Target, an anti-sigma factor antagonist: MEIQQREQEGVLVFELSGKIIGGPDASKINDKLHEFSESGHLHVVADLSKVNWMNSSGLGIIISALTTVRNAGGELKIAAATEKIKNLLTITKLTNVIKLYDTVEEAIADF

Starting design, a 79-residue minibinder: SDIEDLLKQLKKAVEKLDEKEVEKVFNEIVENVSGKKSKHLRPFLEIFKELVEKNKDDPETLLIILEALYDYVKSVVNQ

Structure prediction before any mutation:
């Protein structure tokens, strides 16, 4: 999994690429979020437009990122997930806990 | 090791869909790992408990959530 980040309109955008399947990527995401959270209220968008696969371990990474952001007083939103990824998030009811958006711009606008 | 035995207990509880035992063993793991690993594990439990409650009547989906917990815990412990 590849991770790129940028700031857009005061929002941290994580651009994730490839397969979200667990392993050391969980620590990388959490360490980066902790670095940013030290500056106060953290608004984060996870851009899943380039994610083609996610398993149960990948679901755990998303949940962990959400808890890290919320513990820092922030909010995590998901944008641009493919149909397959949206279905996984929907059947597990994670969509009741985290908001999904069709585009990064829509997610940013709703902070 | 104690951690290896706890991971085996966790996997067994997940396979049984025993969410109360999963929470119990998860908390024991948190008490037996380093502070850095504990820092990653503690916040996870709160969202996990919410998802379990929302899915407790759907065993297939509950298993997905419990497997997500197991895989995440194993990955943190084995870092």
């Amino acid at each position: 999994m590849e991770i790129q980040q940028r700031e857009q309109e005061g929002v941290l955008v994580f651009e994730l690429s490839g397969k979200i399947i667990g392993g050391p990527d969980a620590s990388k995401i959490n360490d980066k979020l902790h670095e940013f959270s030290e500056s106060g209220h953290l608004h984060v968008v996870a851009d899943l437009s380039k994610v083609n696969w996610m398993n149960s371990s990948g679901l755990g990474i998303i949940i962990s990122a959400l808890t890290t952001v919320r513990n820092a007083g922030g909010e995590l939103k998901i944008a641009a997930a493919t149909e397959k990824i949206k279905n996984l998030l929907t059947i597990t009811k994670l969509t009741n806990v985290i908001k999904l958006y069709d585009t990064v711009e829509e997610a940013i606008a709703d902070f | 090791s104690d951690i290896e035995d706890l991971l085996k207990q966790l996997k067994k509880a997940v396979e049984k869909l025993d969410e109360k035992e999963v929470e119990k063993v998860f908390n024991e793991i948190v008490e037996n790992v380093s502070g850095k690993k504990s820092k990653h594990l503690r916040p996870f439990l709160e969202i996990f408990k919410e998802l379990v409650e929302k899915n407790k009547d759907d065993p297939e989906t509950l298993l997905i959530i419990l497997e997500a917990l197991y895989d995440y815990v194993k990955s943190v412990v084995n870092q």

The site centred on a target helix bearing S56, S57, L59, G60, I63, S64 and T67, and on a neighbouring stretch from L88 to V97. The binder met it with helices 3 and 4. From helix 3, binder F44, I47 and L51 gathered around target I63. From helix 4, binder T61 and I65 rested on target T92, while binder D71 and Y72 made hydrogen bonds to target serines. Every outcome here came from a computed assessment of a predicted structure, and neither structures nor binding were measured.

## Mutant 1: I64F

Checked in silico, I64F looked like a large upgrade on the starting design. In helix 4, isoleucine had only grazed target S56, L59 and T92. Phenylalanine settled against these and also reached target N55 and L88, although binder L51 lost its contact with target I63. The broad ring probably filled a partly hydrophobic hollow that isoleucine had left open. This mutant became the running best.

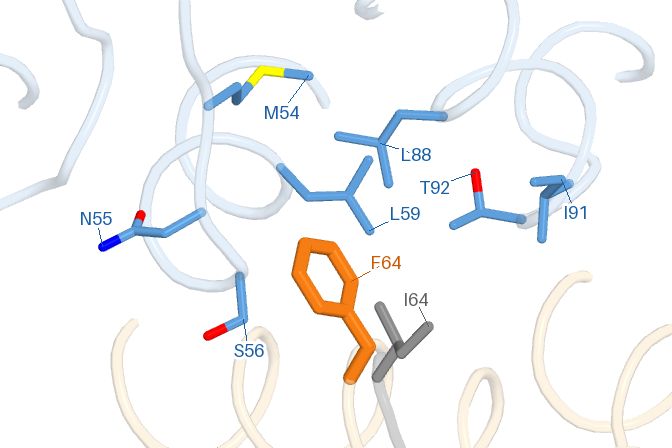
Binder change I64F, with the old side chain in gray, the new one in orange, and target residues including N55, S56, L59, L88 and T92 in blue. Here and below, any dashes link polar atoms that lie close in one sampled model; a bond that most other predictions lack is treated as absent in the text.

## Mutant 2: L51Q

Per the model, L51Q probably impaired recognition of the target severely. The helix 3 leucine had lain against target K93 and L94, whereas glutamine could not be placed reliably. With no new contacts to examine, one can only infer that a polar amide was a poor partner for a leucine and the hydrocarbon stem of a lysine. L51 stayed.

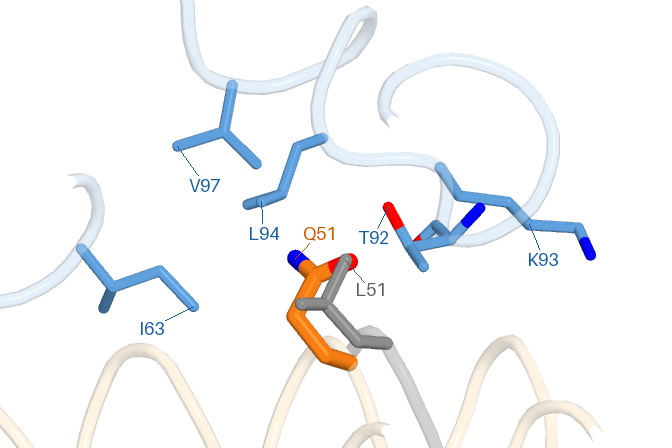
Binder change L51Q, shown with target I63, T92, K93, L94 and V97.

## Mutant 3: K54E

Variant K54E, assessed against the target, showed essentially no change in predicted affinity. Lysine in helix 3 had touched target K93 and N96, and glutamate kept only K93. An acid beside a target lysine might seem attractive, but no salt bridge appeared, perhaps because water screened the charges. The change was not kept.

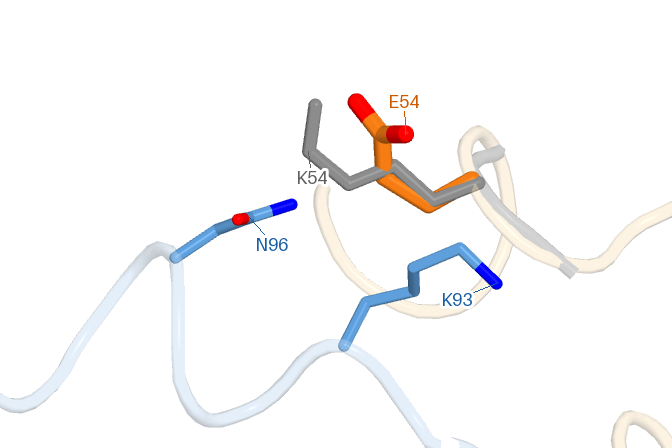
Binder change K54E beside target K93 and N96.

## Mutant 4: T61R

The computed binding outlook for T61R was likely negative. The helix 4 threonine had sat against target I91 and T92. Arginine stayed on I91 and made a hydrogen bond to its backbone, but left T92, and binder A68 came away from target S56. The new bond apparently did not repay the lost packing, and T61 was retained.

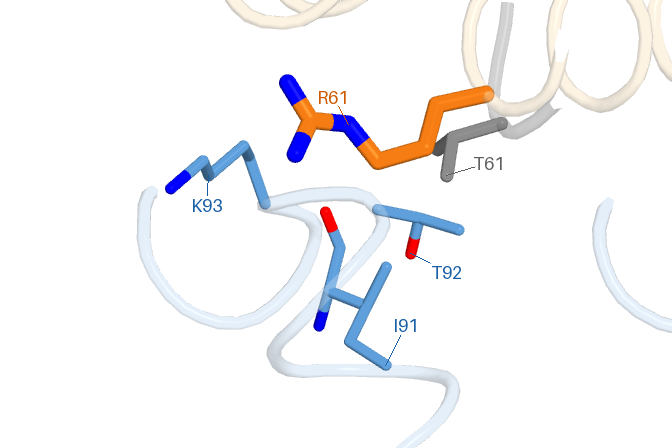
Binder change T61R near target I91, T92 and K93.

## Mutant 5: K39L

Against the target, the K39L form was predicted to perform on a par with the running best. Lysine and leucine alike only brushed target N71 from this helix 3 position. A hydrophobic side chain generally pays when it buries surface, and this one seemed to have little to bury. It was not adopted.

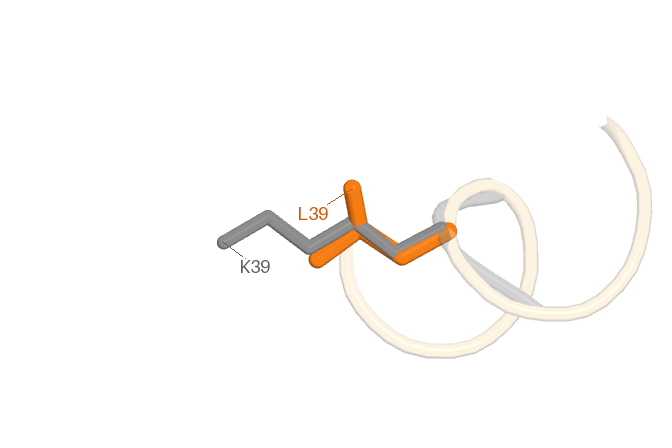
Binder change K39L, with no target residue near enough to be drawn.

## Mutant 6: E50K

In silico, E50K looked like a wash. The helix 3 glutamate had made only glancing contact with target N96 and V97, and lysine found no lasting partner. The charge reversal probably mattered little because neither side chain was much engaged. The running best kept E50.

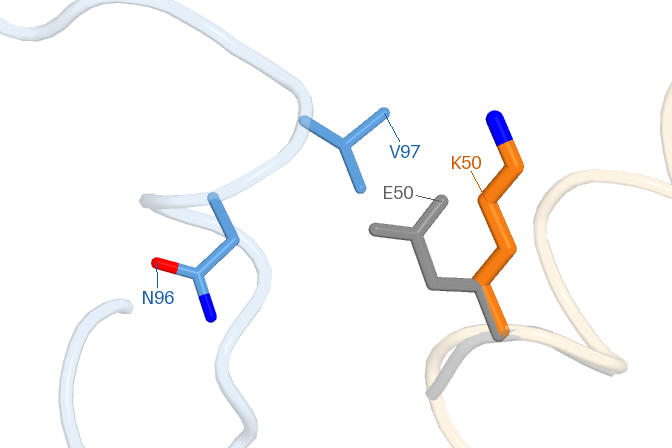
Binder change E50K, shown with target N96 and V97.

## Mutant 7: Y72Q

According to the model, Y72Q probably enhanced recognition of the target. Tyrosine in helix 4 had leaned on target S64, while glutamine lay against target G60 and I61. Glycine leaves a shallow patch on a helix surface, and a slender, flexible side chain may have followed that patch more closely than a rigid ring could. Y72Q joined I64F in the running best.

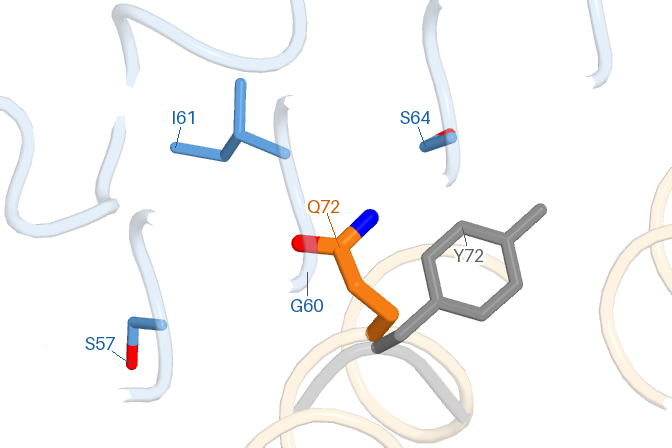
Binder change Y72Q facing target S57, G60, I61 and S64.

## Mutant 8: K54E with Q72 in place

Variant K54E, evaluated on the updated running best, again gave no real change in computed affinity. As before, glutamate held on to target K93 and let go of target N96. The repeat suggested that neither the N96 contact nor the sign of this charge was decisive, and K54 remained.

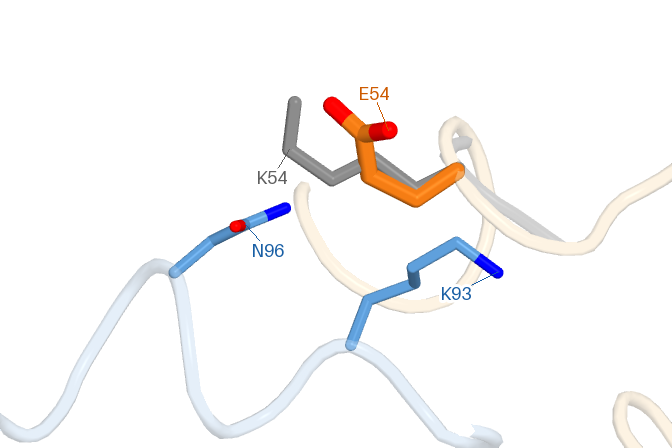
Binder change K54E, with target K93 and N96 alongside.

## Mutant 9: N55L

For binder N55L, the predicted binding outlook was likely neutral. The helix 3 asparagine had made a hydrogen bond to the backbone of target T92. Leucine, whose side chain cannot do so, rested on target K93 instead, and binder A68 lost touch with target L59. The new packing may have roughly offset these losses. The change was left out.

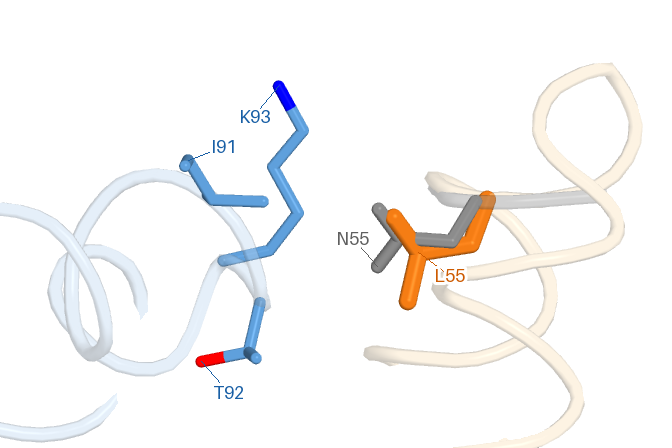
Binder change N55L next to target I91, T92 and K93.

## Mutant 10: E67A

The E67A form performed about as well as the running best in the prediction. Glutamate in helix 4 had scarcely reached target S56, and the same was true of alanine. Since trimming it to a methyl group made so little difference, the carboxylate probably contributed little to the interface. E67 stayed.

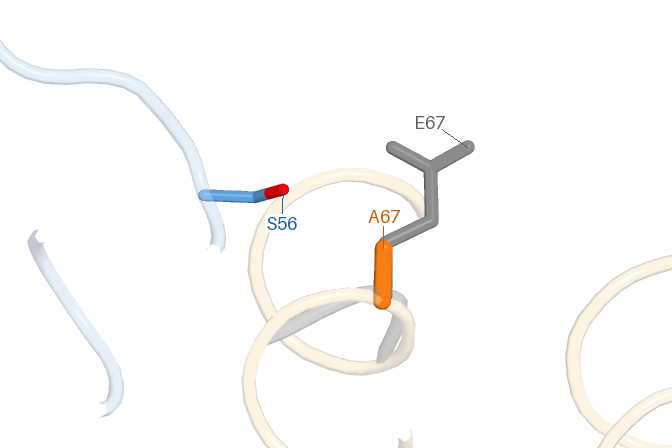
Binder change E67A near target S56.

## Mutant 11: F64L

Checked computationally, F64L looked like a downgrade. Phenylalanine had covered target N55, S56, L59, L88 and T92, but leucine kept only S56. Leucine is the same size as the original isoleucine, so hydrophobic character without the reach of the ring seemed insufficient. F64 was retained.

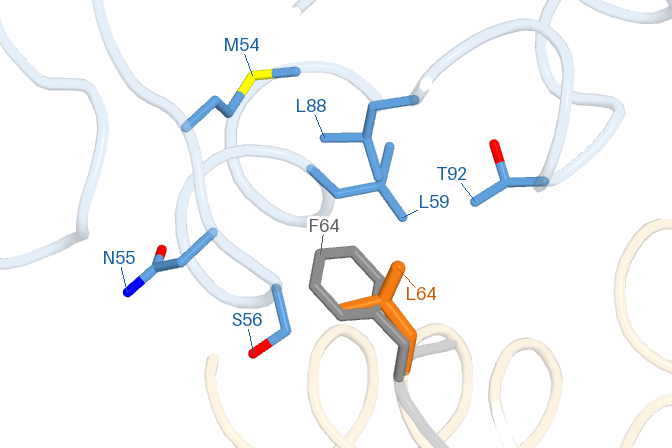
Binder change F64L among target M54, N55, S56, L59, L88 and T92.

## Mutant 12: K39S

Per the model, K39S probably left recognition of the target intact. In the running best, binder K39 now had a backbone hydrogen bond with target N71, whereas serine only skimmed that residue. A bond at the rim competes with water, which may explain why its loss cost so little. The change was not carried forward.

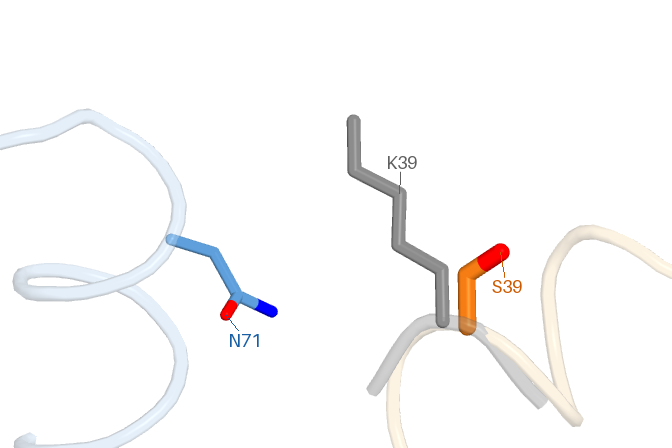
Binder change K39S beside target N71.

## Mutant 13: F64M

Variant F64M, assessed against the target, showed a loss in predicted affinity. Methionine preserved the contacts with target S56, L59 and L88, but not those with target N55 and T92. Binder I65 also came off target T92, and binder A68 off target S56. A long, flexible chain apparently supplied the depth of the ring without its breadth, and F64 stayed.

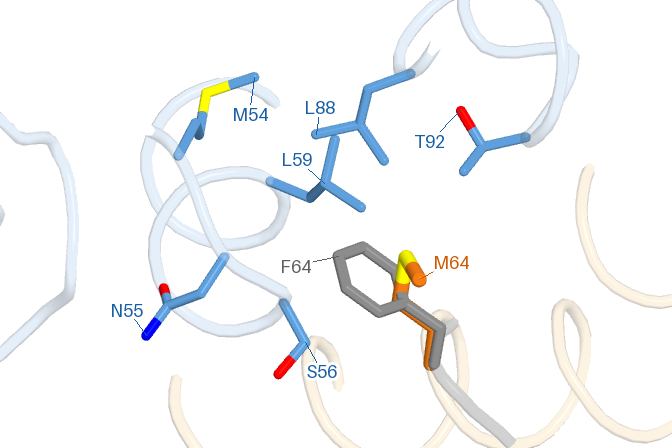
Binder change F64M, with target residues including S56, L59, L88 and T92.

## Mutant 14: Q72H

The modelled binding outlook for Q72H was likely negative. Histidine pressed on target S64 and formed a hydrogen bond with it, but gave up glutamine's contacts with target G60 and I61. Tyrosine had also favored S64, so both rings seemed to miss the more useful patch. The running best kept Q72.

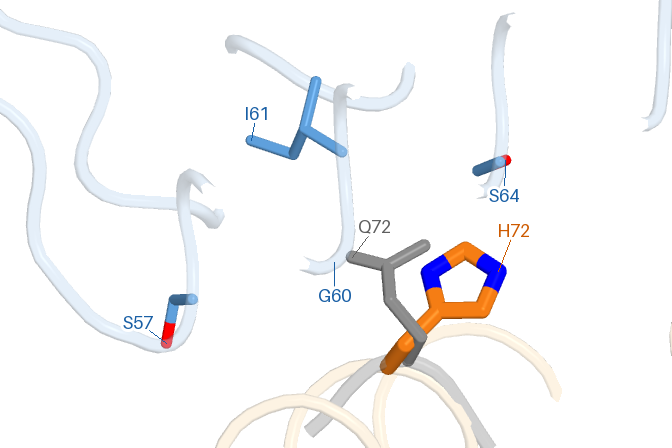
Binder change Q72H opposite target S57, G60, I61 and S64.

## Mutant 15: F64S

Against the target, the F64S form was predicted to perform far worse than the running best. Of the ring's contacts, only a faint one with target S56 survived. Binder I65 also lost target T92, and binder A68 lost target L59. Being both small and polar, serine probably left the hollow by target L59 and L88 empty. It was discarded.

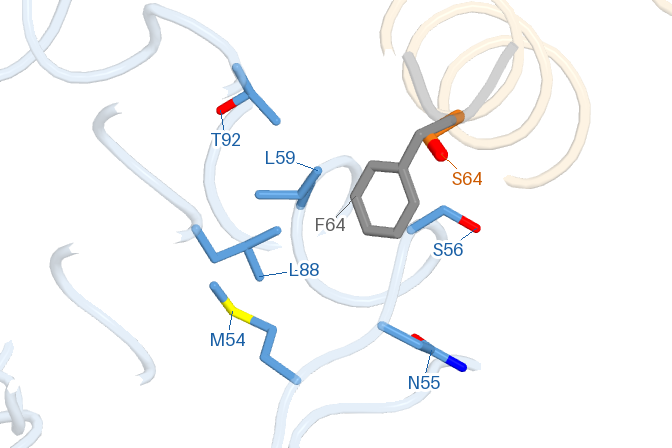
Binder change F64S, shown with target M54, N55, S56, L59, L88 and T92.

## Mutant 16: L51Y

Tested in silico, L51Y looked like a large downgrade. Tyrosine kept leucine's contacts with target K93 and L94, added target I63 and T92, and made hydrogen bonds to both the backbone and side chain of T92. Binder K54 also gained a backbone hydrogen bond with target K93. Along helix 4, however, binder T61, I65 and A68 lost target I91, T92 and L59, respectively. The larger residue may have won its own contacts by levering that helix away. L51 was kept.

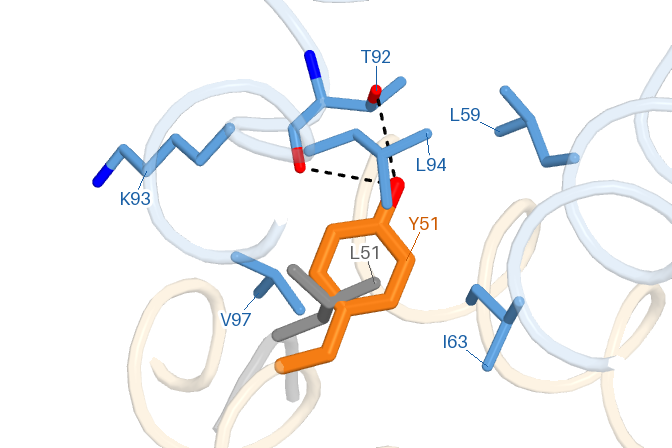
Binder change L51Y among target L59, I63, T92, K93, L94 and V97.

## Mutant 17: A68T

The model indicated that A68T probably impaired recognition of the target greatly. Like alanine, threonine sat against target S56 and L59 from helix 4, and it added a hydrogen bond to the S56 backbone. Binder D71 gained a hydrogen bond to target S56, and binder N55 gained packing against target T92. These contacts did not explain the result. Possibly a branched, polar side chain was strained in a space suited to a methyl group. A68 remained.

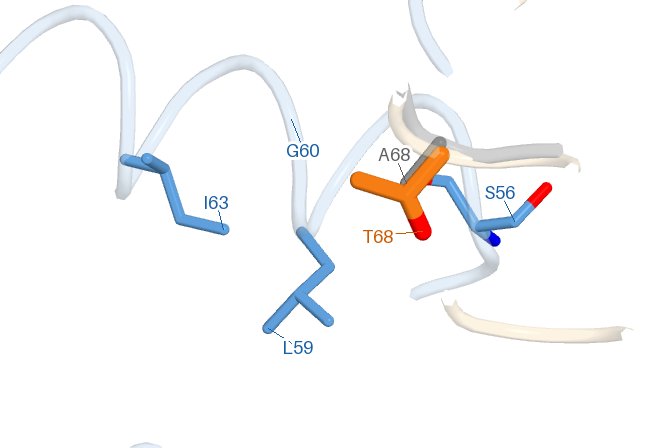
Binder change A68T facing target S56, L59, G60 and I63.

## Mutant 18: S75F

Variant S75F, evaluated against the target, showed a gain in predicted affinity. Serine in helix 4 had made no persistent contact, whereas phenylalanine reached A26 and S27 on another target helix. Binder Q72 also gained packing and a hydrogen bond with target S64. The ring probably helped by extending the buried surface, and perhaps by seating its neighbour more closely. The change was carried forward.

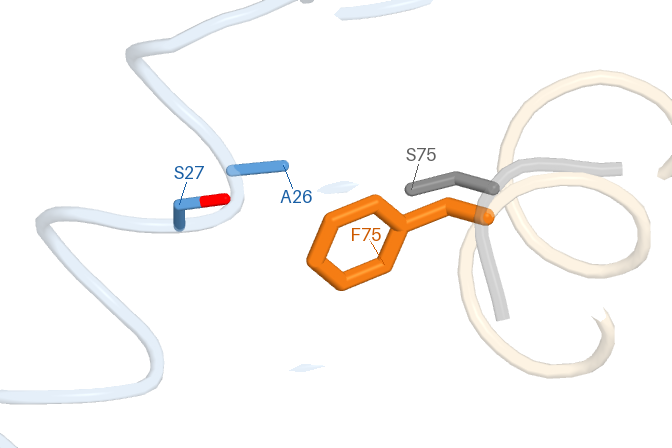
Binder change S75F beside target A26 and S27.

## The resulting design

The overall best combined I64F, Y72Q and S75F. It was predicted to bind far better than the starting design, and its interface was modelled with confidence.

Final sequence: SDIEDLLKQLKKAVEKLDEKEVEKVFNEIVENVSGKKSKHLRPFLEIFKELVEKNKDDPETLLFILEALYDQVKFVVNQ

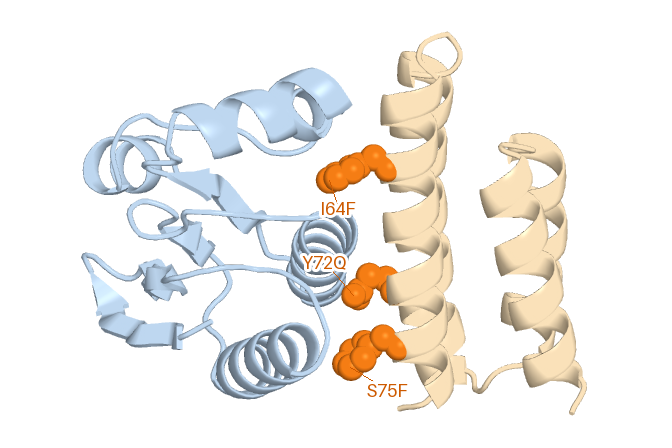
The whole final complex, with the target in pale blue, the binder in pale orange, and the side chains changed by I64F, Y72Q and S75F as orange spheres.

## What this target wanted

On helix 4, the predictions favored a broad aromatic side chain at binder position 64, against target L59, L88 and T92. Isoleucine, leucine and methionine fell short of phenylalanine, and serine fell far short. They favored a small alanine at position 68, a flexible glutamine over a ring at 72, facing target G60 and I61, and a phenylalanine at 75 to reach target A26 and S27.

On helix 3, they favored leucine at binder position 51, against target K93 and L94, over both a polar amide and a larger aromatic. Binder F44, I47 and F48 covered target I63 in the final model, though their importance was never tested. The changes tried at binder positions 39, 50, 54, 55 and 67 made little difference, even when they reversed a charge.

The things to avoid were underfilling position 64, adding bulk or polarity at 51 or 68, and trading packing for a hydrogen bond, as arginine did at 61. T61R, Q72H, L51Y and A68T all added hydrogen bonds, and all were predicted to bind worse. The predictions favored side chains that fitted their own patch of the target while leaving helix 4 seated.